Mutations in a minibinder against a DUF3168 domain-containing protein

The target is a DUF3168 domain-containing protein with the sequence: MFKSVSDELFGFFSGLSDFNAVMKREVDGNDKTFLFPIVALEGNTLPLTTYYLGERTPDTKDRSQLNLVVIFWFDQSSYDACCAFADVMVNKIDEKYNFLSASIDYNEESFTYSAMVSFNLL

The starting binder has the sequence: SELMIGIFIFLDQVKTLFSAQRGAGDLADALREVSRRLREARPSERADIIDDTRRELARLAKSKPAEIRETHAIVDDQLERFARRLRQ

Modelled complex:
Amino acid sequence: MFKSVSDELFGFFSGLSDFNAVMKREVDGNDKTFLFPIVALEGNTLPLTTYYLGERTPDTKDRSQLNLVVIFWFDQSSYDACCAFADVMVNKIDEKYNFLSASIDYNEESFTYSAMVSFNLL
Amino acid sequence: SELMIGIFIFLDQVKTLFSAQRGAGDLADALREVSRRLREARPSERADIIDDTRRELARLAKSKPAEIRETHAIVDDQLERFARRLRQ
């Protein structure tokens, strides 16, 4: 279940032109989509997107409550771009999945902005 | 160094990941401490700090639900690779 859903989500994001406009770029002569399940491994530049599948809040045992958490990582000079991209992506993902929450944080150890957006996959 | 920048970006990703998962807050707290230790450490100490962190995370993960344990396994593999590179 998790692998097939994760693969489906990868296909969904990598098929969105608004997503690719920010997260797809050439590396060593090849197009690369900077989209990573769980964590991005070393050697990847910003901006990048990570995502993971989680269960809902602790008060619920419902199989329809599989949540998607998506995190957009931007460098410290790119706050406005982070905000704009998060706004666009919340609207696009909400067309298919039910929007739950969004927030933006600054990560002082890595000098990055992160936009965390959550959806219910039903 | 570029390696250390990459390590700090990875640590922030993992802190964010564990902070968002119910029951993984102590794992996130352990990662906050390691970032501080790495900033203050001499280069020769960095790999050992990462290995110490791997042991602490493994201890904490034993009692966690399967979802958190699976996430921890991915994190541990990457931390082991960082420790190897730092020793080269």

All structures and outcomes here are computed predictions, and none has been measured in an experiment.

The first mutant carries A20G in the binder's first helix, where alanine rests against target M116. The predicted hold on the target is neither tighter nor looser. Glycine gives up M116 and only grazes target Y52, which suggests that the alanine methyl group contributes little. The starting design remains the running best.

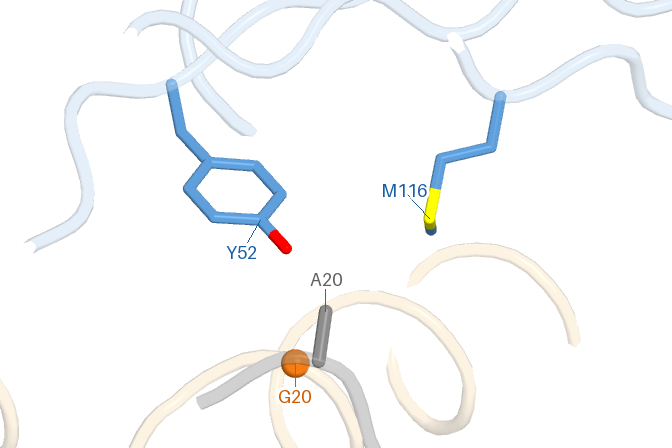
A20G near target Y52 and M116, with the old side chain in gray, the new one in orange and target residues in blue. Each close-up shows one of several predicted models, with close polar atoms joined by dashes; the discussion ignores those that don't recur across predictions.

D12K replaces a first-helix aspartate that hydrogen-bonds to target S110 and lies close to the like charge of target E109. The computed call is worse, and the mutation is dropped. The mutant cannot be placed reliably on the target, so the cause is unclear. Reversing a charge beside an apparent repulsion evidently does not guarantee a gain.

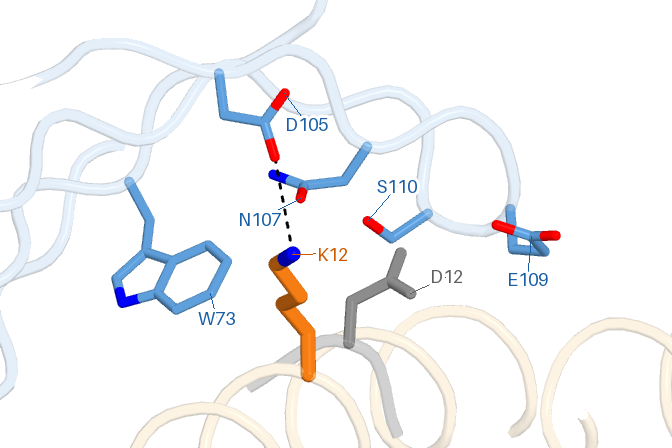
D12K with target N107, E109 and S110.

Q13Y changes the neighboring glutamine, which lies against target V39, A40 and W73 and hydrogen-bonds to the A40 backbone. Set against the running best, its predicted binding is far inferior, and it is discarded. No dependable bound structure emerges. A rigid ring probably cannot reproduce the bond that the glutamine amide makes.

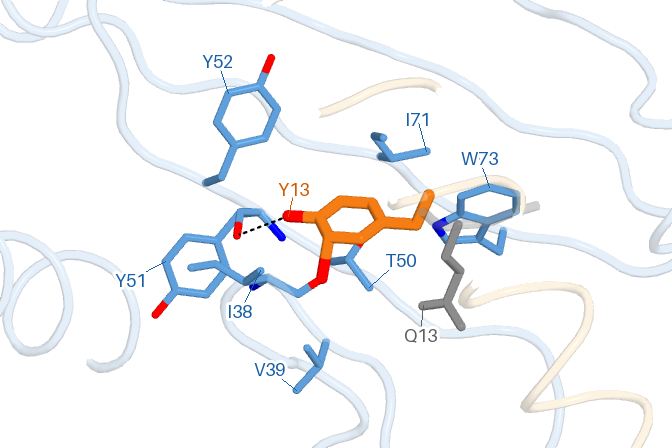
Q13Y with target V39, Y52 and W73.

The next mutant puts Q13W at the same site and adds V14I, where the binder's valine only brushes target V39. Together, the mutations are predicted to impair binding severely, and neither is kept. The bound arrangement is uncertain and the two effects cannot be separated, though losing the glutamine is again a reasonable suspect.

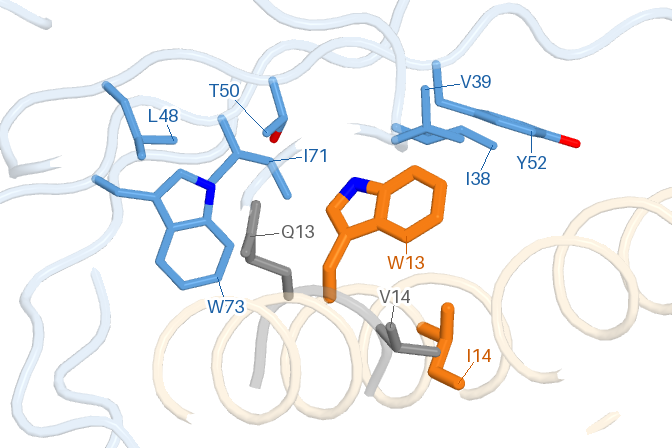
Q13W and V14I with target V39, Y52 and W73.

F8A removes a first-helix ring in marginal contact with target E109 and S110, while Q13T shortens the side chain that reaches target A40. What the pair does, in the prediction, is reduce binding, so both are left behind. There is no trustworthy geometry to inspect. Threonine may be too short to reach the target backbone, but F8A could share the blame.

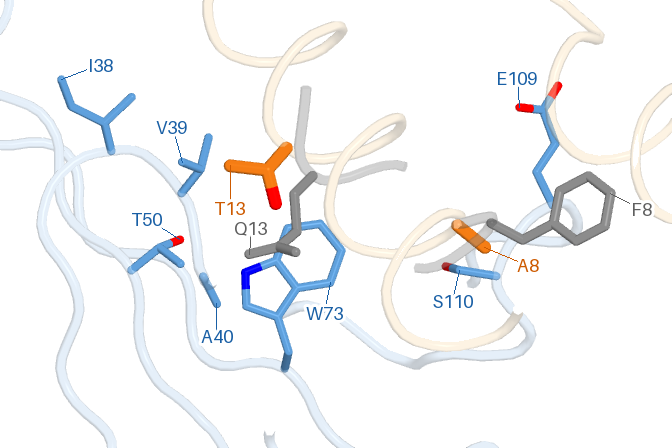
F8A and Q13T with target A40, W73, E109 and S110.

A20T puts a branched side chain in place of the binder alanine beside target M116. The modelled interface is plausibly as stable as before, and alanine stays. Threonine keeps M116 and also reaches target V69. Since neither trimming nor modestly enlarging this residue matters much, the position seems tolerant of small side chains.

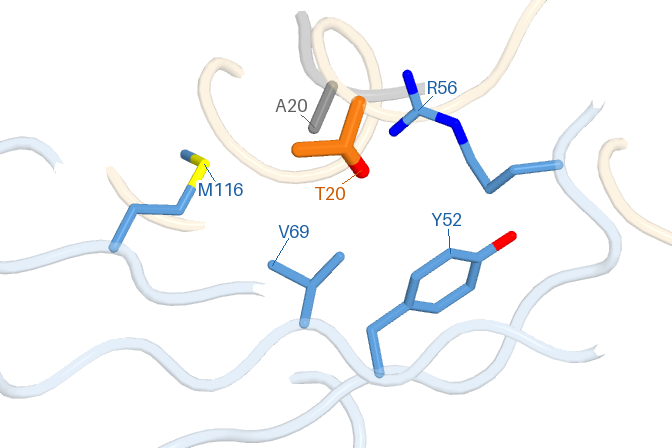
A20T with target V69 and M116.

D12Q neutralizes the binder aspartate that bonds to target S110 near target E109. The expected hold on the target is about the same, so the running best stands. Glutamine lies against target W73, N107 and S110 and hydrogen-bonds to N107. One polar interaction apparently substitutes for another, and the negative charge looks dispensable.

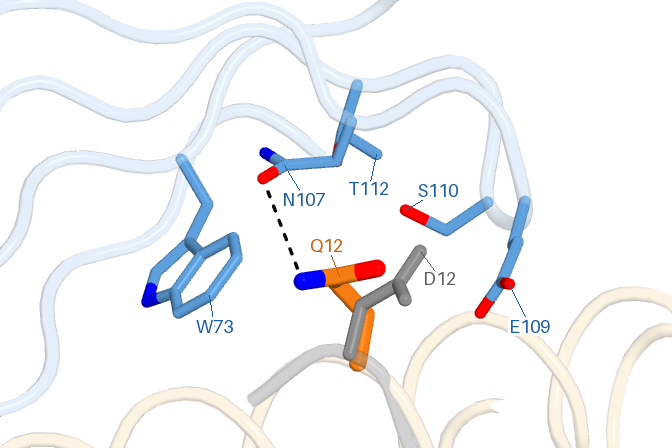
D12Q with target W73, N107 and S110.

K15H and L17V alter two first-helix residues, a lysine salt-bridged to target E109 and a leucine resting on target Y52. The predicted call is no real difference, and neither is adopted. Histidine makes no lasting contact, while valine touches target I38 and Y52. Binder D12 moves from target S110 to N107, and binder I9 and T16 pick up target T112 and I71, respectively. These gains may offset the lost salt bridge.

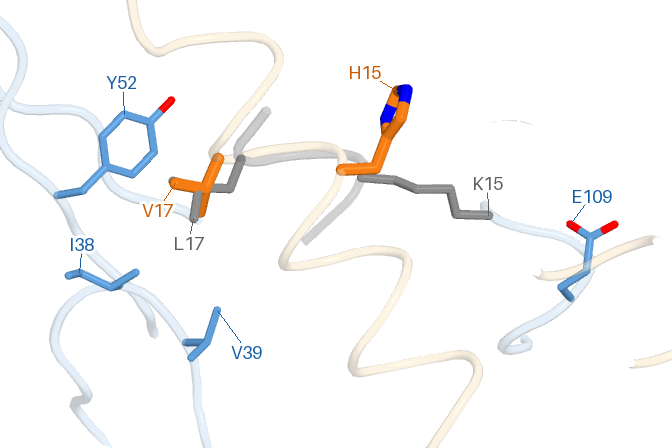
K15H and L17V with target I38, Y52 and E109.

Q13F exchanges the binder amide bonded to target A40 for a nonpolar ring. Compared with the running best, its computed binding is inferior, and glutamine is retained. The model settles on no reliable complex. Both phenylalanine and tyrosine fare poorly, so the tyrosine hydroxyl is unlikely to be the whole problem, and the missing amide is a likely common cause.

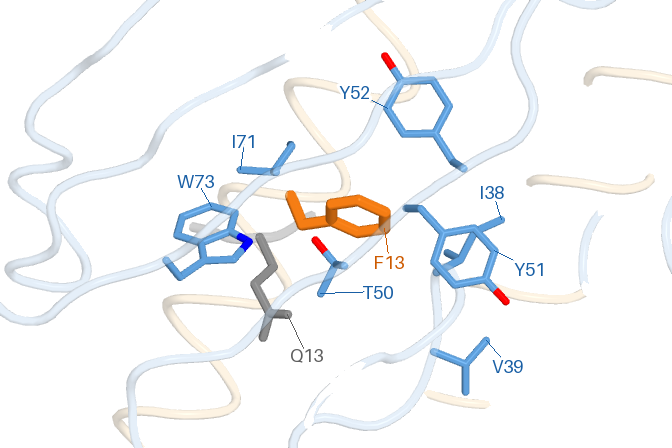
Q13F with target V39, Y52 and W73.

Q21E adds a charge in the loop after the binder's first helix, where glutamine just skims target Y52. The mutation has no appreciable effect on predicted binding and is not taken up. Glutamate finds no stable partner, and there was probably little contact to lose.

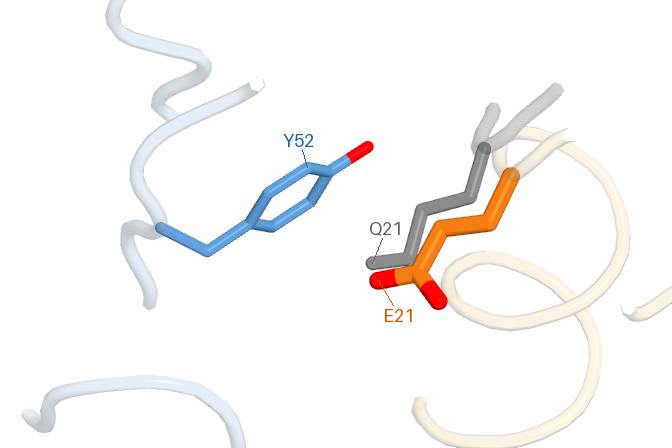
Q21E with target Y52.

I5R replaces an isoleucine near the start of the binder's first helix that has no persistent contact with the target. Its predicted effect is to boost binding, and this mutant becomes the running best. Arginine hydrogen-bonds to the backbone of target S110. Its length and hydrogen-bond donors probably let it engage a loop that isoleucine cannot.

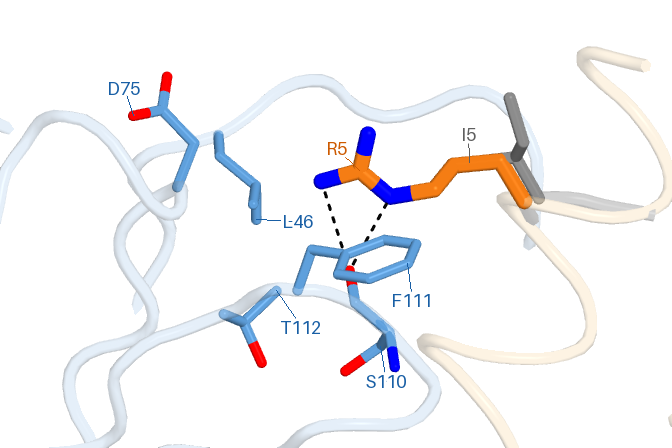
I5R with target S110, F111 and T112.

On this new background, Q13V replaces the glutamine that still bonds to the target A40 backbone and touches target W73. The modelled interface is plausibly less stable, and the mutation is rejected. Valine fits against target V39, T50 and W73, but the hydrogen bond is gone, and binder D12 loses touch with target N107. Nonpolar packing seems a poor substitute for that bond, in keeping with the other replacements at this position.

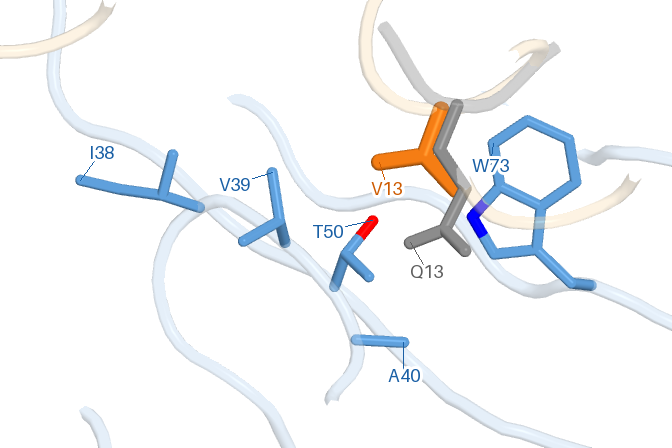
Q13V with target V39, A40, T50 and W73.

L17F enlarges the binder leucine that sits on target Y52. The predicted hold on the target is tighter, and L17F joins I5R in the running best. Phenylalanine spans target I38 and Y52. Elsewhere, binder I9 gains target T112, and binder D12 loses its bond to the target S110 backbone. Valine also touched I38 and Y52 in the double mutant without a gain, so the benefit may come from a broad ring covering this patch more fully.

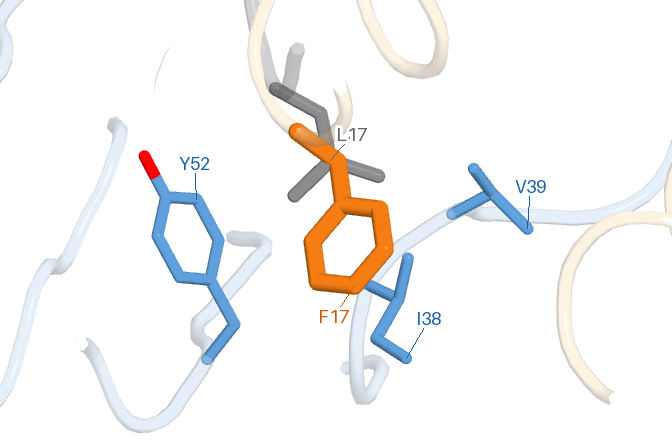
L17F with target I38 and Y52.

E67F is in the binder's fourth helix, where glutamate lies against target F2. The computed call is essentially no difference, and glutamate stays. The ring contacts target F2 and I38, and binder T71 also reaches I38. The contacts do not explain why this extra packing brings no benefit.

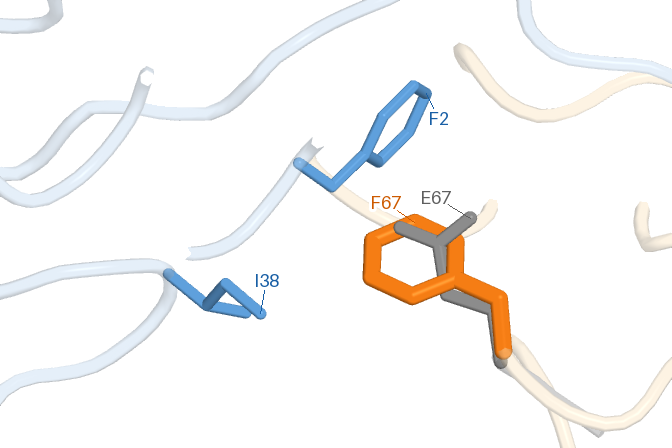
E67F with target F2 and I38.

R22L replaces a binder loop arginine that has no consistent partner on the target. Its predicted binding is practically indistinguishable from that of the running best, and it is not carried forward. Leucine makes no lasting contact either, which probably accounts for the result.

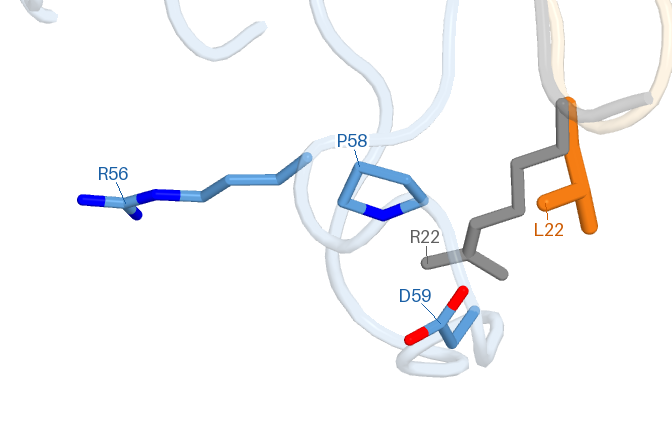
R22L with target R56, P58 and D59.

R5E and Q78N come together. In the running best, binder R5 hydrogen-bonds to the backbone of target S110 and F111, and binder Q78, in the fourth helix, bonds to target E42. The pair is predicted to impair binding and is set aside. Glutamate falls out of contact, and asparagine only grazes target L41. Binder D12 and R39 gain bonds to target S110 and E109, while binder F8, I9 and T16 lose packing. Glutamate cannot donate hydrogen bonds to backbone carbonyls, which is a plausible cause, although neither mutation is tested alone.

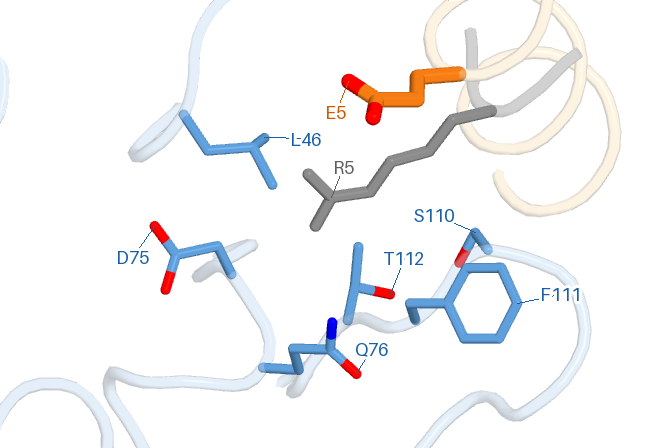
R5E with target S110, F111 and T112.

T16K lengthens a first-helix threonine that touches target I71. What it does is boost predicted binding by a large margin, and it enters the running best. Lysine extends across target I71, W73 and M116 and forms a salt bridge with target D105, while its backbone hydrogen-bonds to target Y52. Binder D12 trades its bond to target S110 for one to N107, ending up near target D105 instead of E109. Lysine likely suits these strands because its hydrocarbon stem covers nonpolar surface and its charged tip meets an acid.

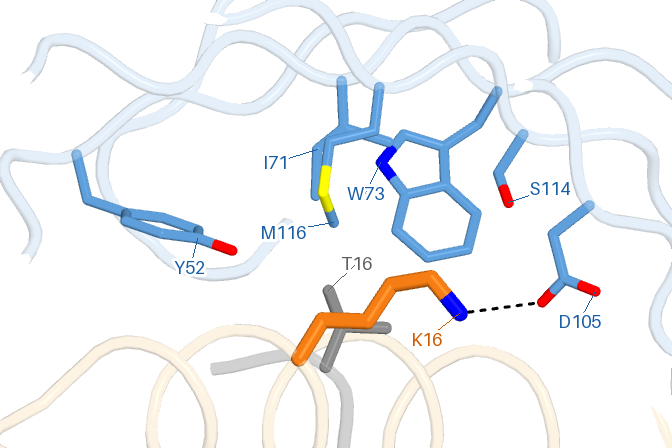
T16K with target Y52, I71, W73, D105 and M116.

F17N puts a small amide in place of the binder ring lying on target I38 and Y52. The computed interface is plausibly less stable, so phenylalanine is kept. Asparagine still touches both residues, while binder Q21 loses a bond to the target L53 backbone and binder S35 gains contact with target E109. A small polar group presumably covers this hydrophobic patch less well, even with the same neighbors.

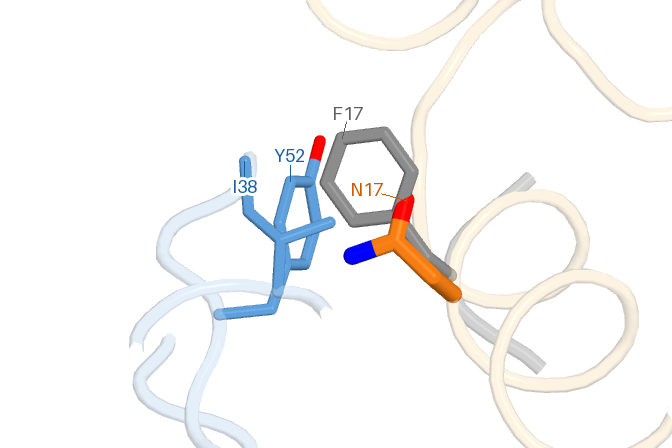
F17N with target I38 and Y52.

I9F and Q78E change a first-helix isoleucine resting on target T112 and a fourth-helix glutamine that now only brushes target L41 and E42. The predicted hold on the target is tighter, and both are carried forward. Phenylalanine nestles among target L46, L48, W73 and T112. Glutamate lies against target L41, close to the like charge of target E42. Binder R5 exchanges its backbone bonds for packing on target F111, and binder F82 leaves target E42. Filling the hydrophobic cluster is an appealing explanation, but the gain can be assigned only to the pair.

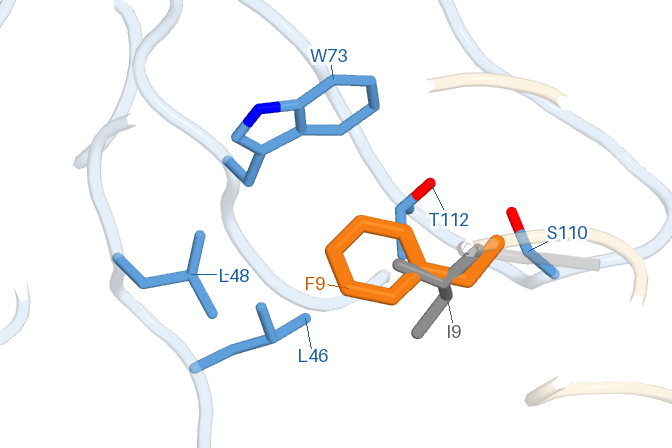
I9F with target L46, L48, W73 and T112.

The best design overall carries I5R, I9F, T16K, L17F and Q78E. It has a confidently modelled interface and is predicted to bind far better than the start. Its sequence is: SELMRGIFFFLDQVKKFFSAQRGAGDLADALREVSRRLREARPSERADIIDDTRRELARLAKSKPAEIRETHAIVDDELERFARRLRQ

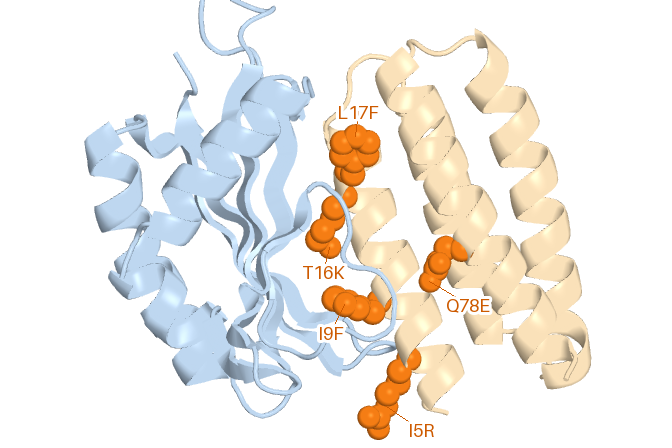
The final complex, with the target in pale blue, the binder in pale orange and side chains that differ from the start as orange spheres.

Against this target, the predictions favor an interface carried mainly by the binder's first helix. Binder position 13 prefers glutamine, whose amide reaches the target A40 backbone. Position 16 favors lysine, which crosses target I71, W73 and M116 to pair with D105 and gives the largest predicted gain. Position 17 favors an aromatic ring over target I38 and Y52, and position 5 a long arginine beside target S110 and F111. Phenylalanine at position 9 fits against target L46, L48 and W73, though its benefit is seen only together with Q78E. Position 12 accepts aspartate or glutamine, either of which can hydrogen-bond to target N107.

The predictions argue against aromatic or short branched residues at binder position 13, lysine at 12 and asparagine at 17, and against combining R5E with Q78N. The substitutions tried at binder positions 20, 21, 22 and 67 make little difference, although all four positions touch the target in the final model, where binder R22 forms a salt bridge with target E55, so that tolerance may not carry over. Added contacts alone are a poor guide here, and the predictions favor side chains whose reach and chemistry match the surface they face.